User: The target is a DUF4258 domain-containing protein from Hydrogenophilales.

Target sequence: MIGRDMAKSSKKQIEQQIRERALNTANILLTDHARKRMRERRITLAVVYDVLRKGILVREPEPGLRHEALECRMERYVEGRDIAVVVAFEMDTTGLPVITVMDI

Starting nanobody, numbered sequentially along the chain: QVQLQESGGGLVQPGGSLRLSCAASGSTFSEYVKGWYRQAPGKQREPVAISTRGGDTNYAEPVKGRFTISRDNAQNKVYLQMNSLKPEDTAVYYCWLFDDEGSLTSWGQGTQVTVSS

The predicted pose of the binder on its target:
Amino acid sequence: MIGRDMAKSSKKQIEQQIRERALNTANILLTDHARKRMRERRITLAVVYDVLRKGILVREPEPGLRHEALECRMERYVEGRDIAVVVAFEMDTTGLPVITVMDI
Amino acid sequence: QVQLQESGGGLVQPGGSLRLSCAASGSTFSEYVKGWYRQAPGKQREPVAISTRGGDTNYAEPVKGRFTISRDNAQNKVYLQMNSLKPEDTAVYYCWLFDDEGSLTSWGQGTQVTVSS
């Protein structure tokens, strides 16, 4: 149950919260899949931080297929590449699990 | 579906120690990234200690050197050893698991830790 379903966050508000949370690296929680994709695509942790801190939500956040968090895709042009970082976002924690990363 | 039960909290004096335990139900416990999180009054729940599937650990700066996360995959448990406790550590402590597909467990009820002189 989403205990705060009467309080609706806009895409812009969610984007800002992701940026603020990403200032504390302890909040950025890499999955093993995300680590594998980072190696495959040669995307560094520094780039992941930069995308989460300074990127934008282009698409509307969506409920995940297998979890209650919103899947949020942050995007930023970094070092000559368009990079996306997908995180699971919940209002009730500052933690940001990184689900995957990709070149766009 | 994975259910979580935290235990081991209590009232302790500053400088004391507590060991928190989290029992998880489910057959794929070893496949999760394990974490301990805490929520102090009026604050959001924040990560405290993380143990990846590969065994790497990461700690929030205020607890480094004082807290140690460990796990027992055979018993489906994750632990948090908390030493040199401070009043600032007063919070409800939760375990939380997630996997590579972004599947997140529901939060449990947590266990209260109160550090007071």

Model: All structures and binding outcomes here are computed, with no experimental backing.

User: Does p.Asp100Ile + p.Thr105Ser make the nanobody a weaker binder?

Model: No, it is predicted to be far stronger, and becomes the best design so far. In CDR3, Asp100 hydrogen-bonds to the target's backbone but sits near the like-charged target Asp32. Isoleucine instead rests against target Thr31 and His33. Ser105 hydrogen-bonds to target Glu90, where threonine has no steady contact. Less repulsion and the new bond may both help, outweighing binder Glu101's lost salt bridge to target Arg66.

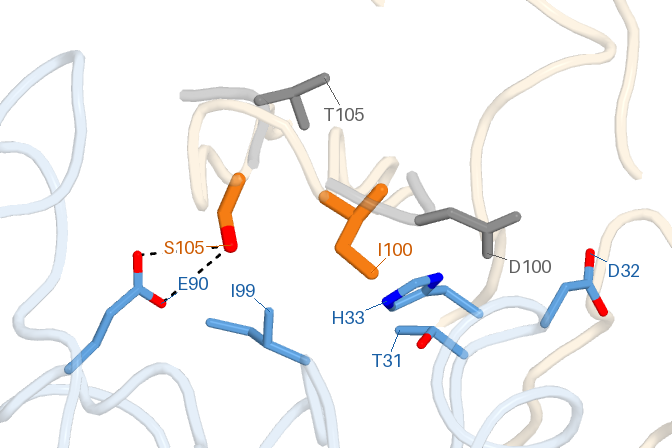
The p.Asp100Ile + p.Thr105Ser replacements by target Thr31, Asp32, His33 and Glu90, with old side chains gray, new ones orange and target residues blue. Dashes in these pictures mark polar contacts in a single prediction; a bond that most other predictions lack is treated as absent in the text.

User: Does p.Arg53Ser give the target a stronger partner?

Model: No, a predicted equivalent, so arginine stays. This CDR2 position keeps its backbone hydrogen bond to target Asp32, and serine adds another through its hydroxyl, but binder Phe98 loses contact with target Thr31.

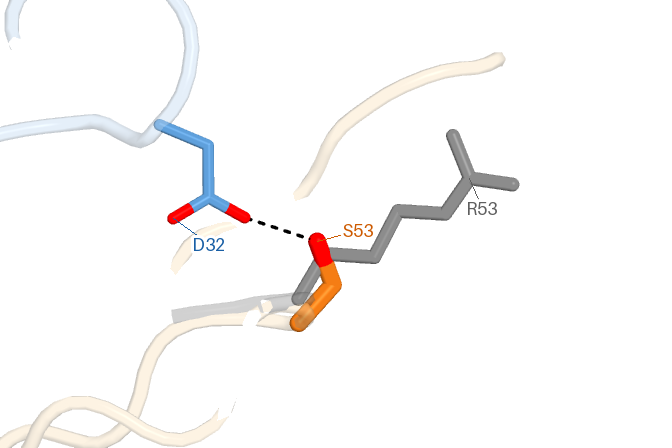
The p.Arg53Ser replacement beside target Asp32.

User: Does p.Ser105His strengthen or weaken binding?

Model: It is predicted to weaken it greatly, and is dropped. Serine hydrogen-bonds to target Glu90, whereas the mutant cannot be placed reliably on the target. The ring may be too bulky here.

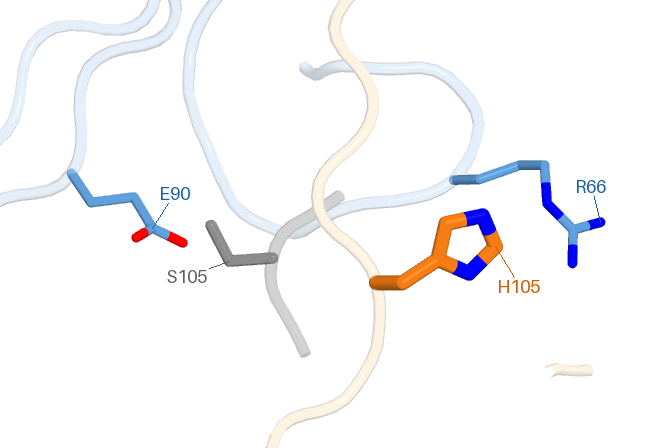
The p.Ser105His replacement with target Arg66 and Glu90.

User: Does p.Asp56Ser make a weaker binder?

Model: Not weaker, just equivalent in prediction, so aspartate stays. In CDR2, serine still touches target Arg35 but gives up the salt bridge to it, while removing a like charge near target Asp32. These effects may cancel.

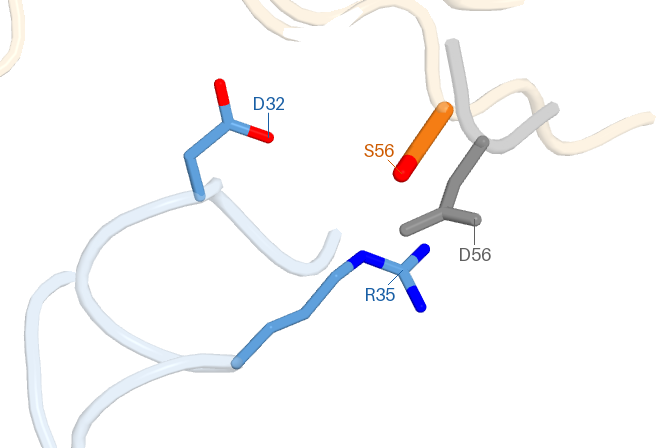
The p.Asp56Ser replacement with target Asp32 and Arg35.

User: Is the p.Thr52Ser + p.Phe98Leu mutant a stronger partner?

Model: No, it is predicted to be far weaker, and is discarded. Binder Thr52 hydrogen-bonds to target Asp32, and the CDR3 ring of Phe98 lies against target Thr31, Ala88 and Pro97. Leucine may fill that patch poorly, but the mutant has no dependable modelled position and neither replacement is isolated.

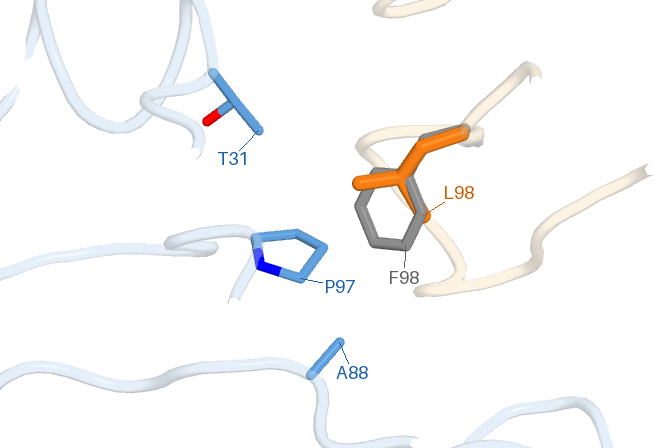
The p.Phe98Leu replacement with target Thr31, Ala88 and Pro97.

User: Does p.Val33Leu strengthen or weaken binding?

Model: It is predicted to strengthen it, and is carried forward. In CDR1, valine touches target Thr31, while the longer leucine also reaches target Pro97, plausibly burying more nonpolar surface. Nearby, binder Glu31 gains a hydrogen bond to the backbone of target His33.

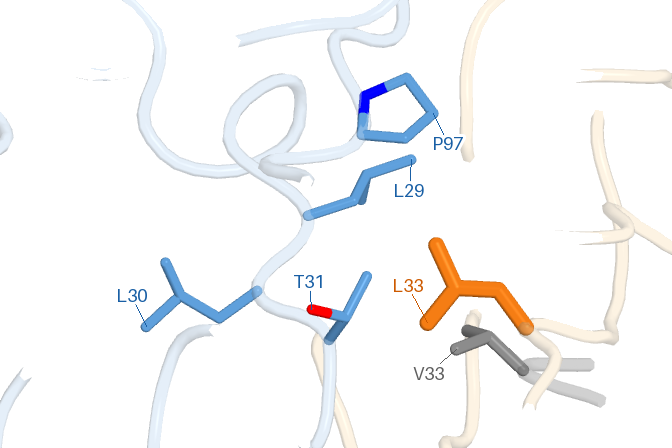
The p.Val33Leu replacement with target Leu29, Thr31 and Pro97.

User: Does p.Glu101Arg + p.Ser105Thr weaken the binder?

Model: No, predicted binding is equivalent, and neither is kept. Binder Glu101 only grazes target Leu65, and arginine finds no steady partner. Thr105 touches target Glu90 without serine's hydrogen bond, suggesting that this bond is dispensable.

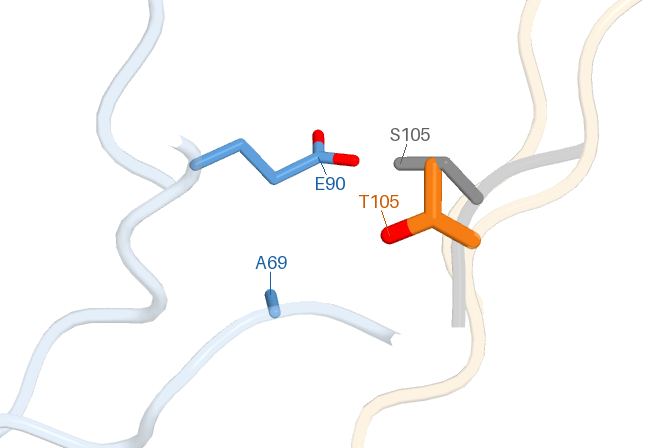
The p.Ser105Thr replacement with target Ala69 and Glu90.

User: Does p.Gly54Asp give a stronger partner than the best design so far?

Model: No, it is computed to be equivalent, so glycine stays. The backbone hydrogen bond from this CDR2 position to target Asp32 survives. Aspartate adds contact with that residue, perhaps offset by their like charges.

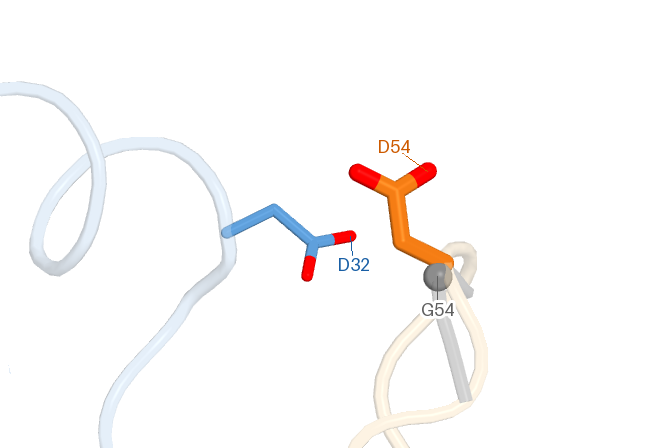
The p.Gly54Asp replacement beside target Asp32.

User: Does p.Asn58Tyr strengthen or weaken binding?

Model: It is predicted to weaken it, so asparagine stays. Tyrosine trades this CDR2 position's hydrogen bond to the backbone of target Ala26 for bonds to target Arg35 and the Leu30 backbone. Binder Glu31 also loses its bond to target His33. The new bonds apparently do not repay the disturbance.

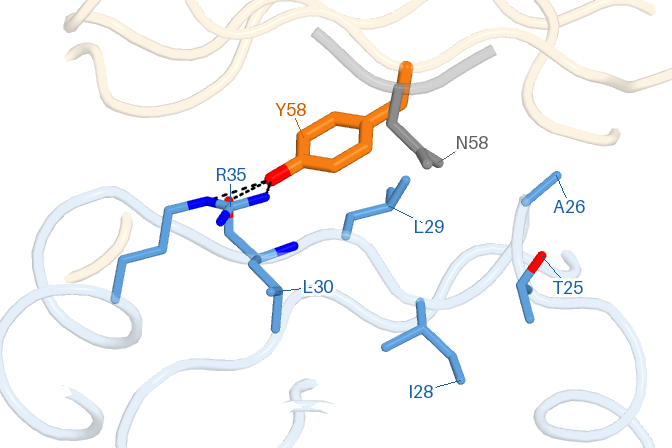
The p.Asn58Tyr replacement with target Ala26, Leu30 and Arg35.

User: Does p.Tyr59Phe + p.Ile100Gln make a weaker binder?

Model: Yes, a far weaker one by prediction, and it is set aside. No trustworthy arrangement emerges. Binder Tyr59 merely brushes target Ala26, whereas Ile100 nestles against target Thr31 and Ile99. Polar glutamine in that patch is the likelier cause, though the pairing leaves this uncertain.

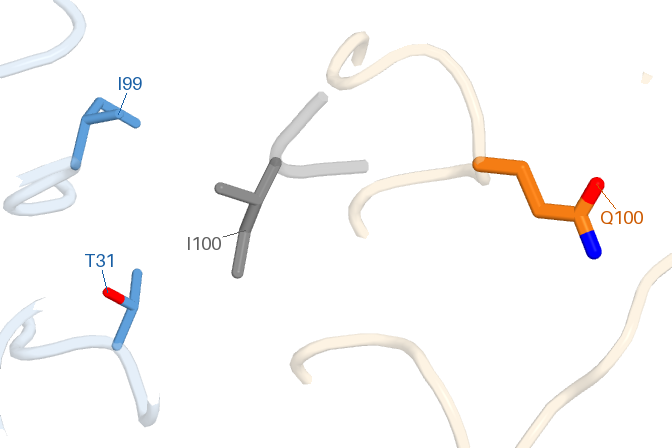
The p.Ile100Gln replacement, overlaid on the earlier design's pose, with target Thr31 and Ile99.

User: Does p.Gly102Glu give the target a stronger partner?

Model: No, a predicted equivalent, so glycine remains. In CDR3, glycine skims target Gly64, Leu65 and Arg66. Glutamate leans on that leucine but gains no salt bridge, which may explain the lack of benefit.

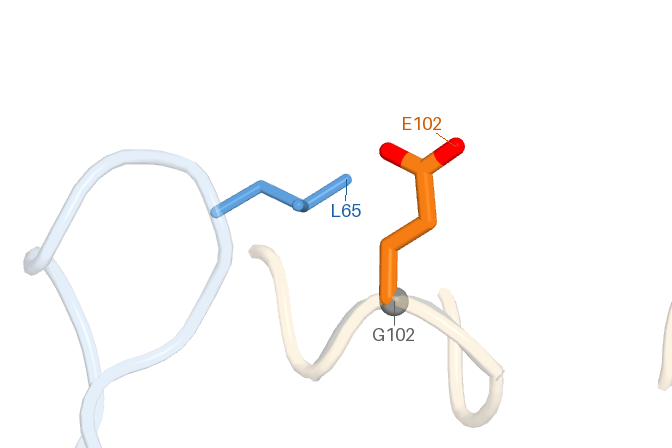
The p.Gly102Glu replacement beside target Leu65.

User: Does p.Tyr59Glu strengthen or weaken binding?

Model: Neither; predicted binding stays about the same, and tyrosine is retained. Its faint contact with target Ala26 disappears, as does binder Asn58's hydrogen bond there. Position 59 in CDR2 appears peripheral.

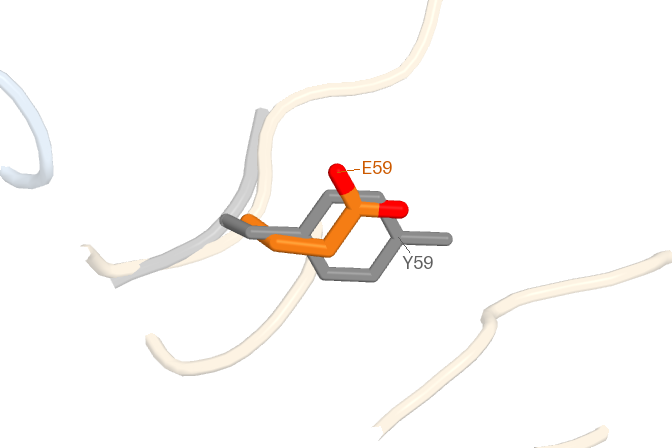
The p.Tyr59Glu replacement, with no target residue close enough to draw.

User: Does p.Ser103Ile make a weaker binder?

Model: No, it is predicted to be stronger, and becomes the best design so far. Serine in CDR3 hydrogen-bonds to target Glu71, while isoleucine fits against target Gly64, Ala69 and Ile99. Binder Gly102 also gains a backbone-to-backbone bond with target Leu65. Together these seem worth more than the polar contact lost.

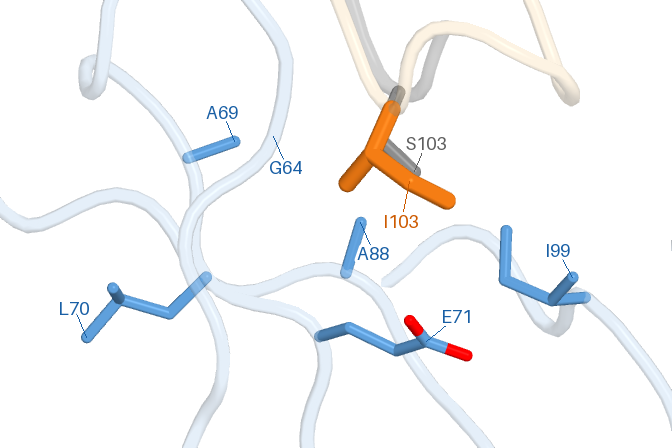
The p.Ser103Ile replacement with target Gly64, Ala69, Glu71 and Ile99.

User: Is the p.Ile50Leu mutant a stronger partner?

Model: No, it is expected to be weaker, so isoleucine stays. Both side chains meet target Leu29 from CDR2, but binder Leu33 loses target Pro97, and binder Asn58 loses its bond to target Ala26. The different branching may unsettle these neighbours.

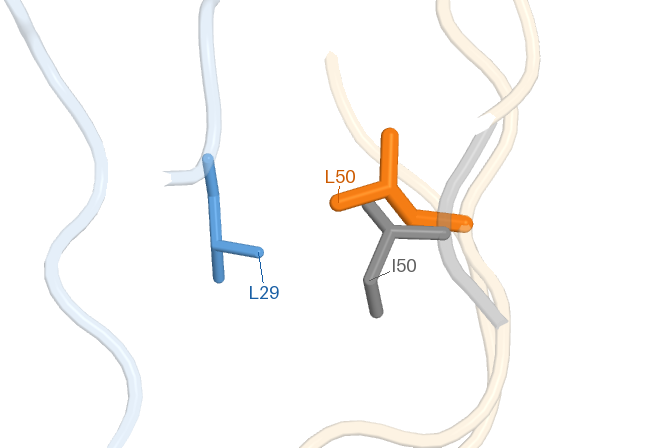
The p.Ile50Leu replacement beside target Leu29.

User: Does p.Asn58Gly + p.Ser105Gly strengthen or weaken binding?

Model: It is predicted to weaken it greatly, and neither is kept. The glycines remove side chains that hydrogen-bond to target Ala26 and Glu90, and no reliable complex emerges. Other mutants tolerate losing either bond, so the combined loss or added flexibility may be responsible.

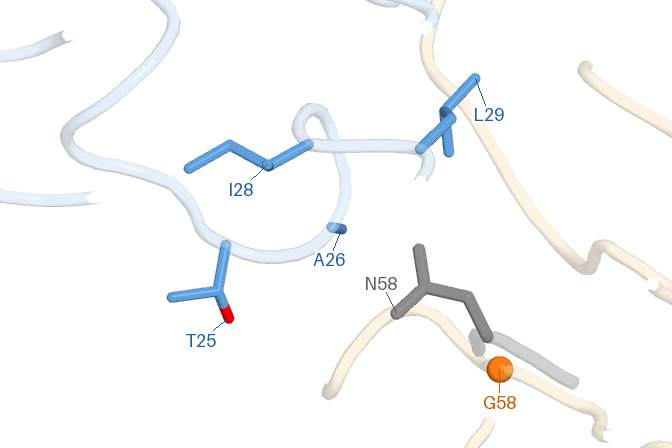
The p.Asn58Gly replacement, overlaid on the earlier design's pose, with target Thr25, Ala26, Ile28 and Leu29.

User: Does p.Thr52Ile + p.Leu104Ala weaken the binder?

Model: Yes, predicted binding is weaker, so both are dropped. In CDR2, isoleucine touches target Arg35, and the hydrogen bonds from binder positions 52 and 54 to target Asp32 vanish, though binder Arg53 gains a salt bridge there. In CDR3, alanine keeps contact with target Arg66 but loses Leu65. Either replacement could be costly.

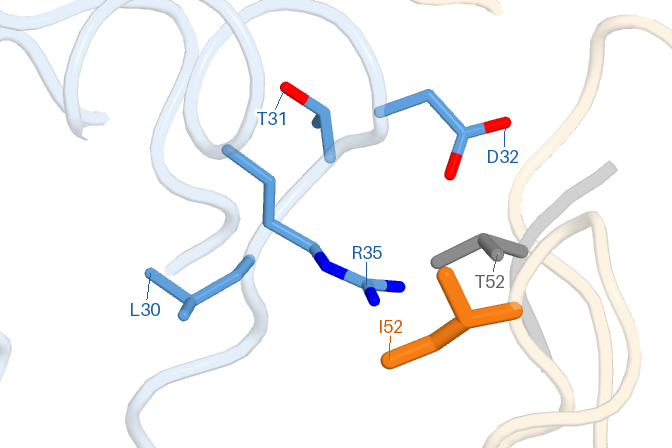
The p.Thr52Ile replacement with target Asp32 and Arg35.

User: Does p.Glu31Gly give the target a stronger partner?

Model: No, a predicted equivalent, so glutamate stays. In the best design so far, this CDR1 residue only grazes target Asp32 and His33, so glycine's lack of contact probably costs little.

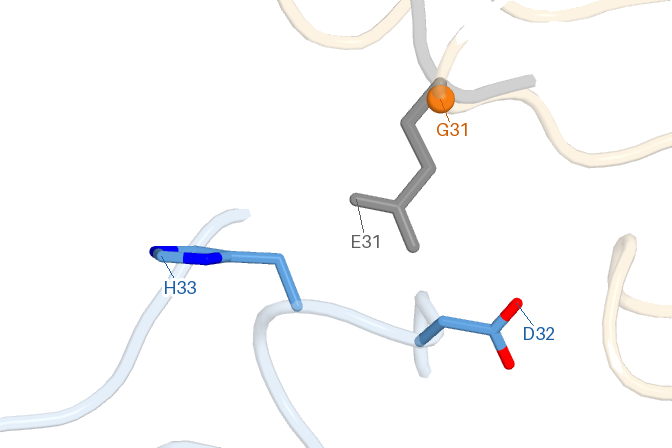
The p.Glu31Gly replacement with target Asp32 and His33.

User: Which design is best overall?

Model: The one carrying p.Val33Leu + p.Asp100Ile + p.Ser103Ile + p.Thr105Ser, which has a confidently modelled interface and is predicted to bind far better than the start.

Its sequence is: QVQLQESGGGLVQPGGSLRLSCAASGSTFSEYLKGWYRQAPGKQREPVAISTRGGDTNYAEPVKGRFTISRDNAQNKVYLQMNSLKPEDTAVYYCWLFDIEGILSSWGQGTQVTVSS

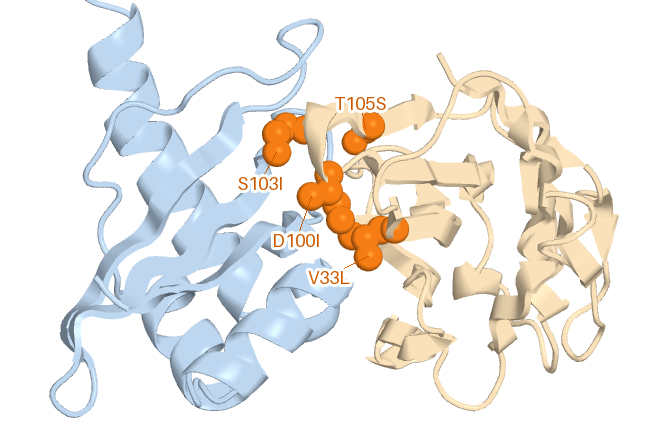
The final complex, with the target pale blue, the binder pale orange and side chains that differ from the start as orange spheres.

User: What does this target want from a binder?

Model: The predictions favor well-fitted nonpolar side chains over target Leu29, Thr31, Ala69, Pro97 and Ile99, supplied by binder Leu33, Ile50, Trp96, Phe98, Ile100 and Ile103. Around them, they favor compact polar residues: binder Thr52 at target Asp32, Asn58 at target Ala26, and serine or threonine at 105 facing target Glu90. Framework residues Tyr37, Gln44, Arg45 and Trp107 hold the target's Met91 to Gly95 loop, though no mutant tests them.

Binder positions 31, 53, 54, 56, 59 and 102 tolerate the replacements tried, without gain. The predictions disfavor bulky rings at 58 and 105, and leucine at 50. Less certainly, because the evidence comes from pairs, they disfavor polar or acidic residues at 100, losing threonine at 52, smaller side chains at 98 or 104, and glycine at both 58 and 105.